The target was a bacterial DNA polymerase beta domain protein region: MLTQEQILSLLRRNKAYLCHEYGVKTIGIFGSYAKGCATEESDVDVLVEFERPIGFRFVEFAEYLEKLLGRHVDVLTPAGVQGIRMAAVAMDIAGSVVCV

The starting binder was a nanobody, numbered sequentially along its chain: QVQLQESGGGLVQSGGSLRLSCAASRNISDFNAMGWYRQAPGNQRELVASISNDGSTEYVDSVKGRFTISRDIAENTVYLQMNSLNPEDTAVYYCKGALFGRRGTGNYWGKGTQVTVSS

The two are predicted to dock like this:
């Protein structure tokens, strides 16, 4: 099982590629890995902001992250956070983010 | 279990307009992107227009200013308004939706709707 530090290190080492290839502006983790309570079954929850619309390359981007981290990922954007109807869930995400 | 159904294709004279619709079997706000591709005989399927979760849009250069992508979340439908059509717009138009996450991952396609523009 990857640690939080290992996940952050992998994202950090690849940030230049993500910026150039996919237009990533900011990227971080939230959820169980950010809180330190992840299990072997936990997905890596990733919050990403793009400089410009990524369009249909979103699935390609998300699959790249899965290959990079060797685990299933859930990818959320700021627009996705704003679409969360339960304010407590949205606030929990915002409060737990660990940026690279 | 994502289903996309196109409608609104047909025959139109050069300079005319059509509006394509794509109805989805699930909440369209769940898609990270939705949009339209087209394929003329003998050619590869090409992107025409897309709309992302945040409402931002993208168009191929050849349709800019003529085509408008939009969505109606309440109707679970994505639209392509096609104005100033010319014969080179003739193709089968496919709706595409892209999902990533626990509720499904992948690219989902409709069956296509034929658009034919006569000179």
């Amino acid at each position: 099982m990857l640690t939080q530090e290992q996940i952050l290190s992998l994202l950090r080492r690849n940030k230049a590629y993500l910026c150039h290839e996919y237009g990533v502006k900011t990227i971080g983790i939230f959820g169980s890995y950010a809180k330190g309570c992840a299990t072997e079954e936990s997905d890596v929850d990733v919050l990403v902001e793009f400089e410009r619309p990524i369009g249909f390359r979103f699935v390609e981007f998300a699959e790249y992250l899965e290959k990079l981290l060797g685990r299933h990922v859930d990818v959320l954007t700021p627009a996705g956070v704003q679409g969360i109807r339960m304010a407590a869930v949205a606030m929990d995400i915002a409060g737990s983010v660990v940026c690279v | 279990q994502v289903q996309l159904q196109e409608s609104g294709g047909g025959l139109v004279q050069s300079g005319g307009s059509l509006r394509l619709s794509c109805a989805a079997s699930r909440n369209i706000s769940d898609f990270n992107a939705m949009g339209w591709y087209r394929q003329a005989p003998g050619n590869q399927r090409e992107l025409v227009a897309s709309i992302s979760n945040d409402g931002s849009t993208e168009y191929v250069d050849s349709v800019k200013g003529r085509f408008t992508i939009s969505r109606d979340i309440a109707e679970n439908t994505v639209y392509l308004q096609m104005n100033s059509l010319n014969p080179e717009d003739t193709a089968v138009y496919y709706c595409k939706g892209a999902l990533f996450g626990r509720r499904g991952t992948g690219n989902y396609w409709g069956k296509g709707t034929q658009v034919t523009v006569s000179s």

Nothing was measured in a lab; every structure and every effect described here came from computational prediction.

The first variant, A33V in CDR1 with T105S in CDR3, came out ahead of the starting design in the prediction and became the reference. A33 had rested against target F56, and the larger valine reached target G55 as well, plausibly filling spare room. S105 only grazed the target. Binder N32 and F100 gained hydrogen bonds to the backbone of target V75, while binder R102 lost its salt bridge to target D43.

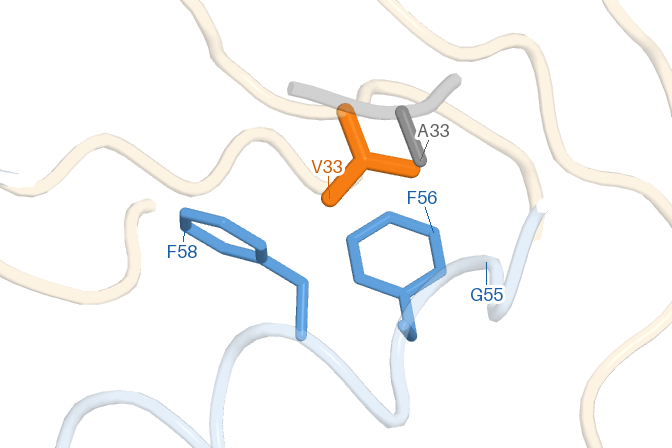
A33V beside target G55, F56 and F58, with the old side chain gray, the new one orange and target residues blue. Each close-up shows one of several predicted models, with close polar atoms joined by dashes; the description keeps to bonds found in a majority of the models.

S50E in CDR2 with G101E in CDR3 underperformed in silico, and the reference stayed. Binder S50 had lain against target F56, and G101 had skimmed target V73 and D74. The variant could not be placed reliably, but one glutamate beside an aromatic ring and another near an aspartate were both plausible liabilities.

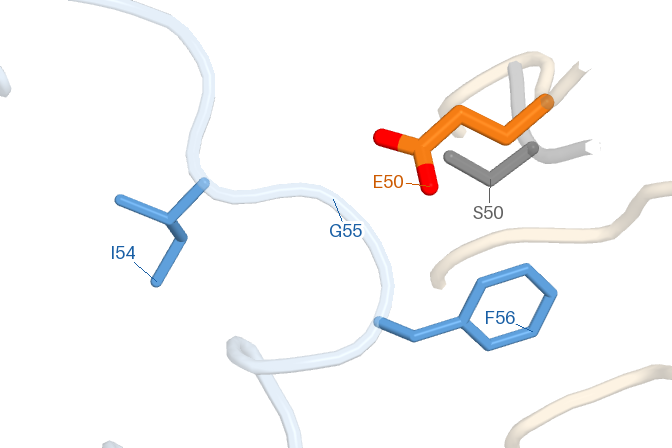
S50E with target I54, G55 and F56.

The CDR3 pair G97P and G101D was predicted to diminish binding sharply and was dropped. The glycines had made only light contact, G97 with target F56 and G101 with target V73 and D74. No dependable pose emerged. Proline may have restricted the loop's shape, or the aspartate may have been repelled by D74.

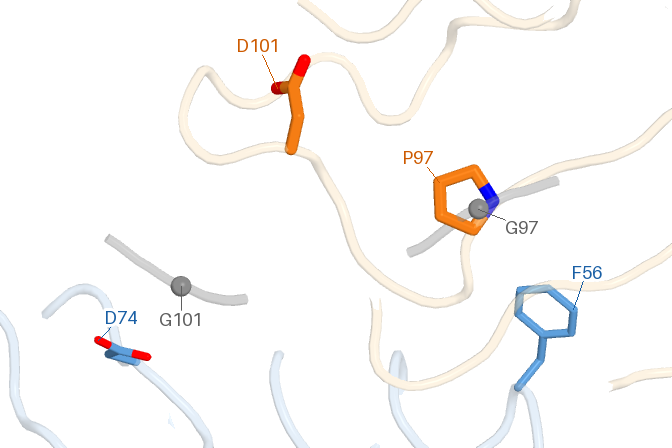
G97P and G101D laid onto the earlier design's pose, with target F56 and D74.

L99I with F100H, also in CDR3, outperformed the reference in silico and took its place. Neither residue at 99 held a steady contact. Histidine at 100 gave up the phenylalanine's contacts with target F58, V59 and V75, but stayed against A62, E63 and E66 and hydrogen-bonded to E66 and the backbone of V73. A polar ring probably suited this acidic stretch of helix. Binder D54 also gained a hydrogen bond to target T77, and the R102 salt bridge returned.

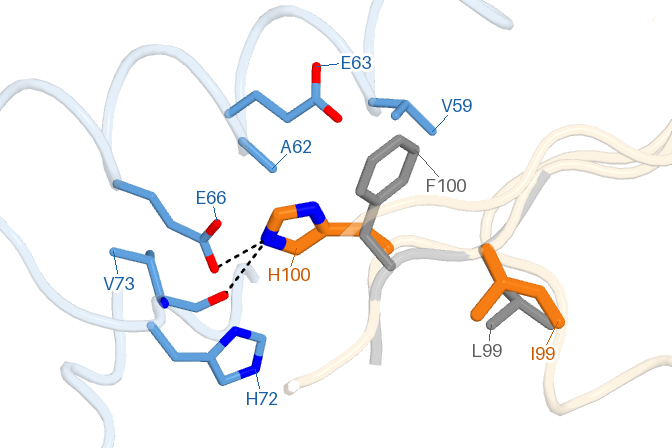
F100H and L99I, with the old binder laid onto the new pose, near target A62, E63, E66 and V73.

In CDR2, S52T with D54L was expected to hurt badly and was not kept. Threonine lost the serine's faint touch on target G55. Leucine still met target A79 but could not reproduce the aspartate's hydrogen bond to T77, a likely cost. Farther off, binder H100 and S105 both let go of target E63.

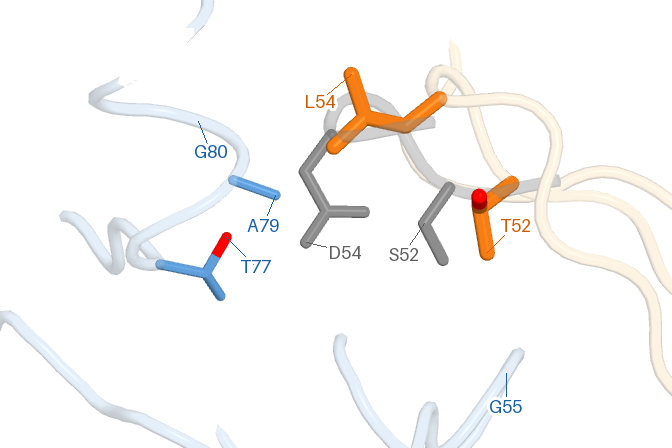
D54L and S52T with target G55, T77, A79 and G80.

S52Y in CDR2 with K96I in CDR3 came out behind in the prediction, leaving the reference unchanged. Tyrosine reached farther than serine, lying against target P53 and hydrogen-bonding to the G55 backbone, while isoleucine kept the lysine's contact with target F56. However, binder V33 left G55, S50 left F56 and D54 lost its bond to T77. The new contacts may have come at the expense of the established fit.

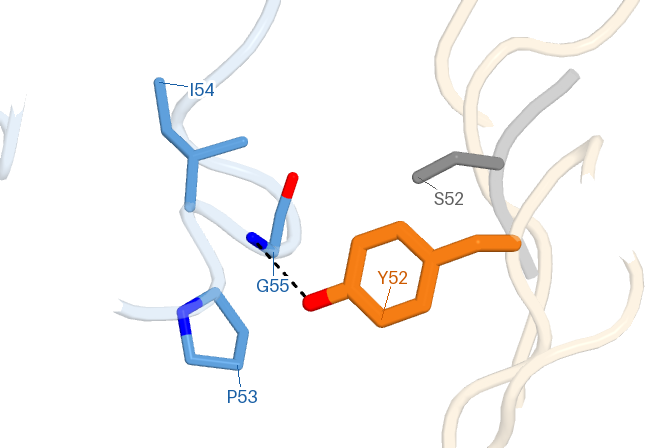
S52Y with target P53, I54 and G55.

Combining D54S in CDR2 with A98F in CDR3 was predicted to destabilize the complex severely, so neither was retained. Binder D54 had engaged target T77 and A79, and A98 had sat against target F56. Without a trustworthy pose the cause stayed open: serine may have been too short for T77, or phenylalanine too bulky for the alanine's space.

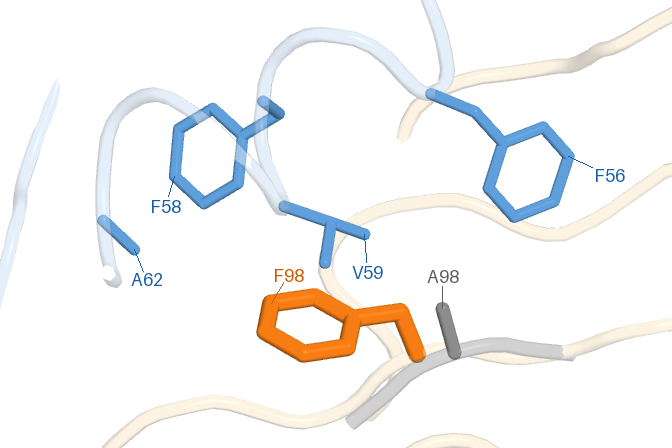
A98F with target F56, F58, V59 and A62.

M34I in CDR1, together with the reversion H100F, fell far behind in silico and was discarded. Position 34 only brushed target F56 with either side chain. Phenylalanine at 100 spread back over target F58 and V59 but lacked the histidine's hydrogen bonds, and those from binder D54 and S105 vanished too. This supported the idea that polar bonding at 100 was worth more than broader packing, although M34I could have contributed.

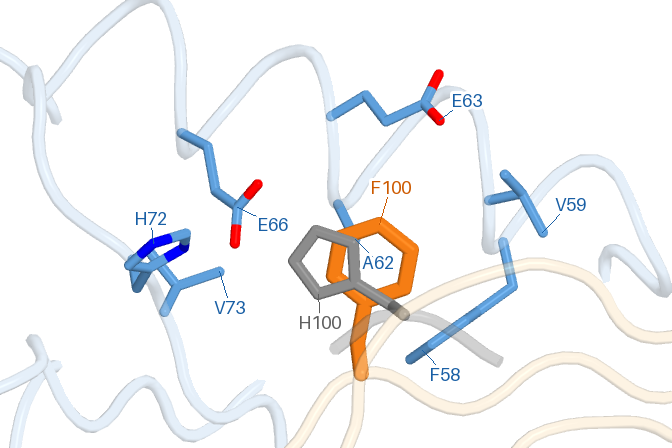
H100F with target F58, V59, A62, E63, E66 and V73.

A variant carrying S50D in CDR2 and G97A and S105N in CDR3 was expected to hurt, and the reference stood. Positions 50 and 97 kept their contacts with target F56, though the aspartate put a charge beside that ring. Asparagine at 105 lost the serine's hydrogen bond and packing with target E63. New salt bridges from binder R102 to target D45 and D74 apparently did not compensate.

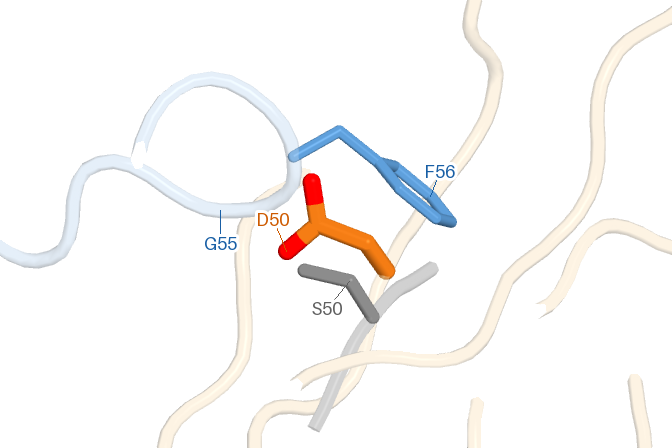
S50D with target G55 and F56.

M34V in CDR1 with S56F in CDR2 underperformed in silico and was set aside. Valine skimmed target F56 as methionine had, and the binder's new phenylalanine met only target P53, as serine had. Binder H100 and S105 lost their hold on target E63, but the contacts at the replaced positions did not explain the decline.

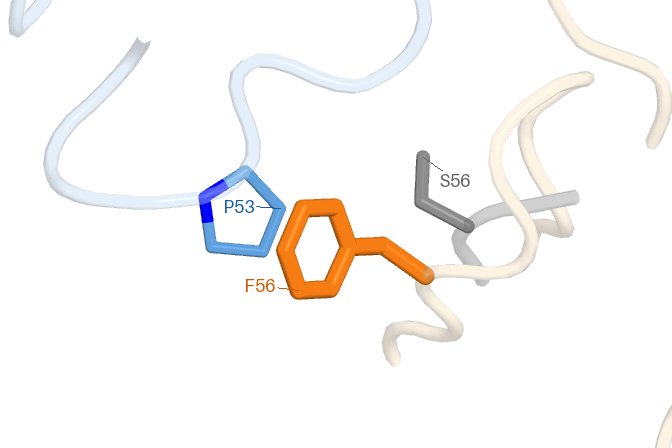
Binder replacement S56F with target P53.

Three adjacent CDR3 replacements, H100Y, G101N and R102T, were predicted to diminish binding and were not adopted. Tyrosine lay on target F58, V59 and A62 and bonded to E63 and the V75 backbone, but abandoned E66 and V73. N101 made only glancing contacts. Threonine settled against target D74, giving up the arginine's salt bridge to D43 and its contacts with E41 and H72. Removing a positive charge from this acidic loop probably played a part.

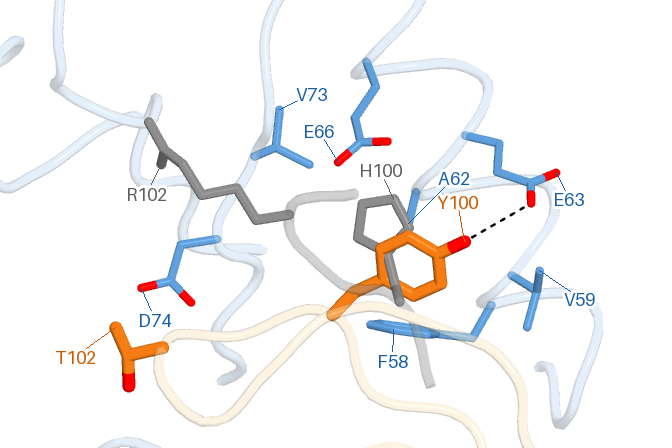
H100Y and R102T with target F58, V59, A62, E63, E66 and D74.

V33I in CDR1 with K96R in CDR3 came out far behind in the prediction and was rejected. Both larger side chains kept their partners, target G55 and F56 for position 33 and F56 for position 96. Yet the pose shifted, breaking the links from binder D54 to target T77, H100 to E63 and R102 to D43. Extra bulk around F56 may have nudged the nanobody out of register.

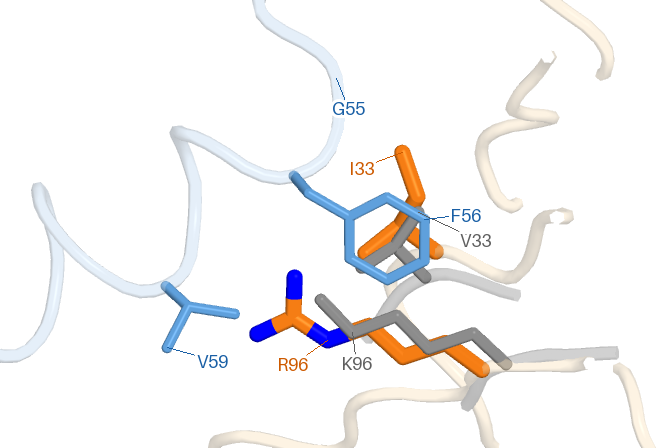
V33I and K96R with target G55, F56 and V59.

S56F in CDR2, now paired with K96M in CDR3, was expected to hurt greatly, and the reference held. Binder S56 had touched target P53 and K96 had packed against target F56; the variant yielded no credible pose. Because S56F had cost less alongside M34V, suspicion fell on the loss of the lysine, though it was not tested alone.

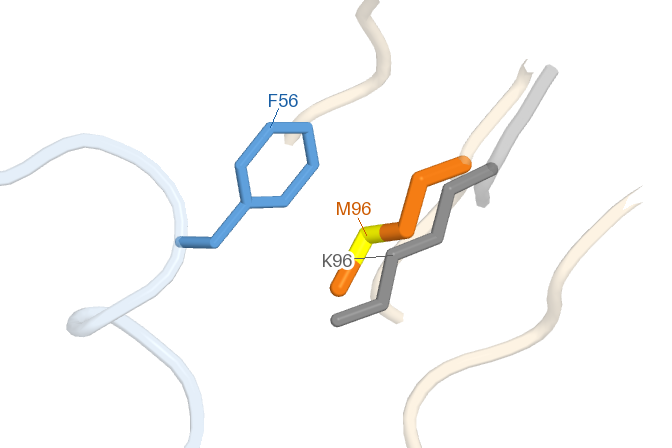
K96M with target F56.

The CDR2 pair S52L and T57I was predicted to boost binding and became the new reference. Where serine had just grazed target G55, leucine packed against I54, G55 and F58. Position 57 remained barely in reach of target P53, so the leucine's cover of a nonpolar patch was the likelier source of the gain. The variant came out ahead despite losing contacts from binder S56 to P53 and H100 to target E63.

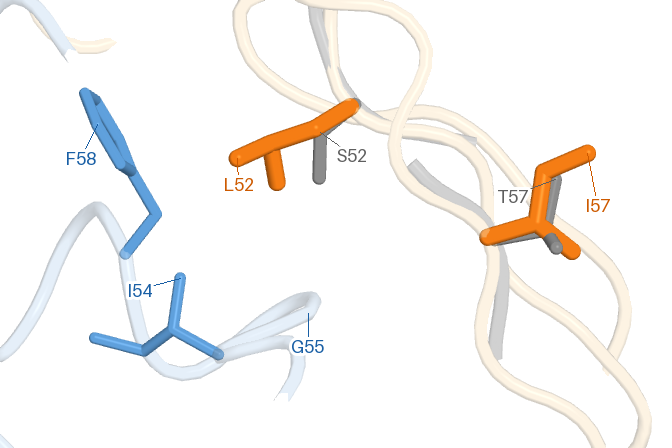
S52L and T57I with target I54, G55 and F58.

G35N in CDR1 with D54E in CDR2 underperformed heavily in silico and went no further. Binder G35 had been at the edge of target F56, and D54 had bonded to target T77. The variant's placement was too uncertain to read. Asparagine may have crowded F56, or glutamate, despite keeping the charge, may have been too long for T77.

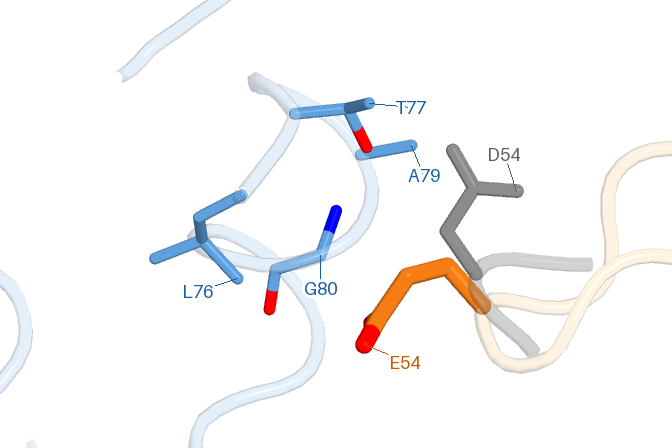
D54E laid onto the earlier design's pose, with target L76, T77, A79 and G80.

V33T, D54T and R102K, one in each CDR, were predicted to destabilize the complex strongly and were left out. No reliable pose was found, and each had altered an established contact. Threonine at 33 brought a hydroxyl toward target G55 and F56, and threonine at 54 removed the carboxylate near target T77. Lysine lacked the broad guanidinium group with which R102 had bridged target E41 and D43.

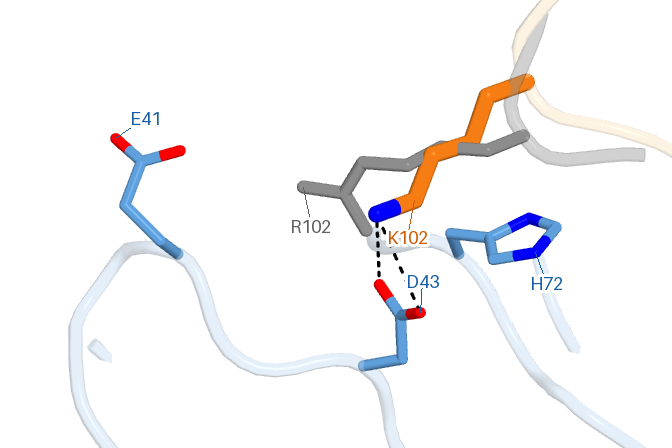
R102K with target E41, D43 and H72.

A98G, G101S and N107L, all in CDR3, were expected to help and were carried forward as the reference. N107 had had no steady partner, whereas leucine packed against target V59, a natural hydrophobic match. Glycine at 98 loosened the alanine's contact with target F56, and position 101 stayed without a lasting contact. Binder S105 gained packing with target E63, while L52 left target F58. The new leucine was the most visible benefit, though its share was not isolated.

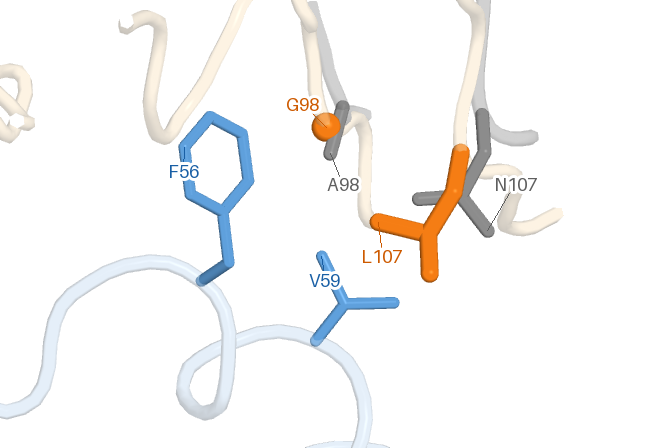
A98G and N107L with target F56 and V59.

G98S, I99T and S105V in CDR3 came out far behind in the prediction and were not kept. Serine at 98 pressed more closely on target F56, threonine lost a faint touch on target V59, and valine at 105 met both V59 and E63. Meanwhile binder V33 slipped off target G55, S50 off F56 and L52 off I54. Added packing in CDR3 seemed to have disturbed the fit of the other loops.

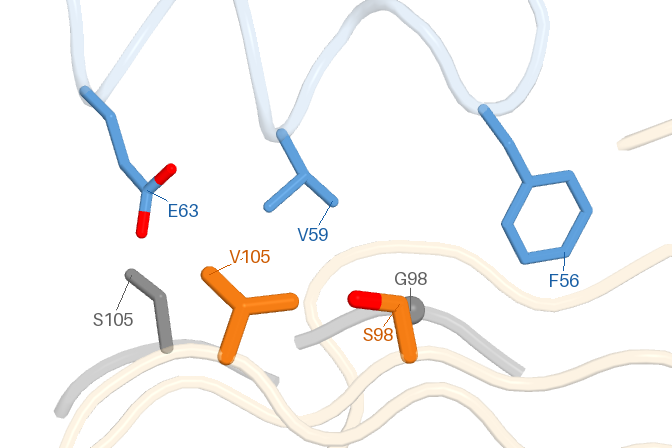
S105V and G98S with target F56, V59 and E63.

The best design carried A33V, S52L, T57I, A98G, L99I, F100H, G101S, T105S and N107L. It far outperformed the starting nanobody in silico, with a confidently predicted interface: QVQLQESGGGLVQSGGSLRLSCAASRNISDFNVMGWYRQAPGNQRELVASILNDGSIEYVDSVKGRFTISRDIAENTVYLQMNSLNPEDTAVYYCKGGIHSRRGSGLYWGKGTQVTVSS

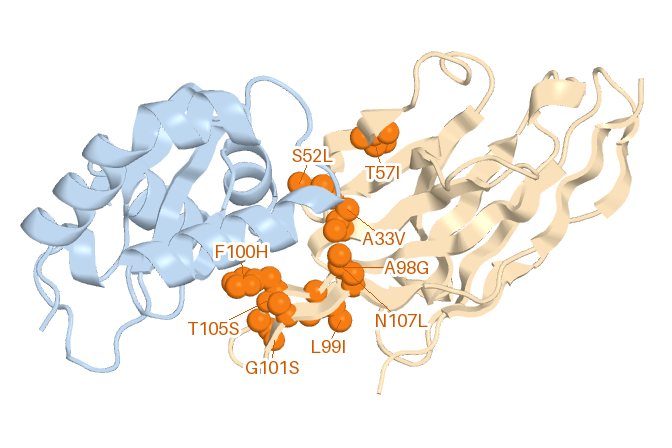
The whole final complex, with the target pale blue, the binder pale orange and side chains that differ from the start shown as orange spheres.

For this target, the predictions favored a snug enclosure of F56 by binder V33, S50, K96 and framework Y37 and L47, with N32 against target F58. Beside that core, they favored moderate aliphatic side chains: leucine at binder 52 for target I54 and G55, and leucine at 107 for target V59. The surrounding contacts were best served by polar residues: binder D54 for target T77, H100 for E66 and the V73 backbone, R102 for D43, and a small serine at 105 against E63.

The predictions disfavored variants with acids at binder 50 or 101, extra bulk around target F56, a return to phenylalanine or a move to tyrosine at 100, or any tested replacement of D54, K96 or R102, even a conservative one. Since replacements always came in groups, these preferences were inferred from patterns across variants rather than shown for single residues.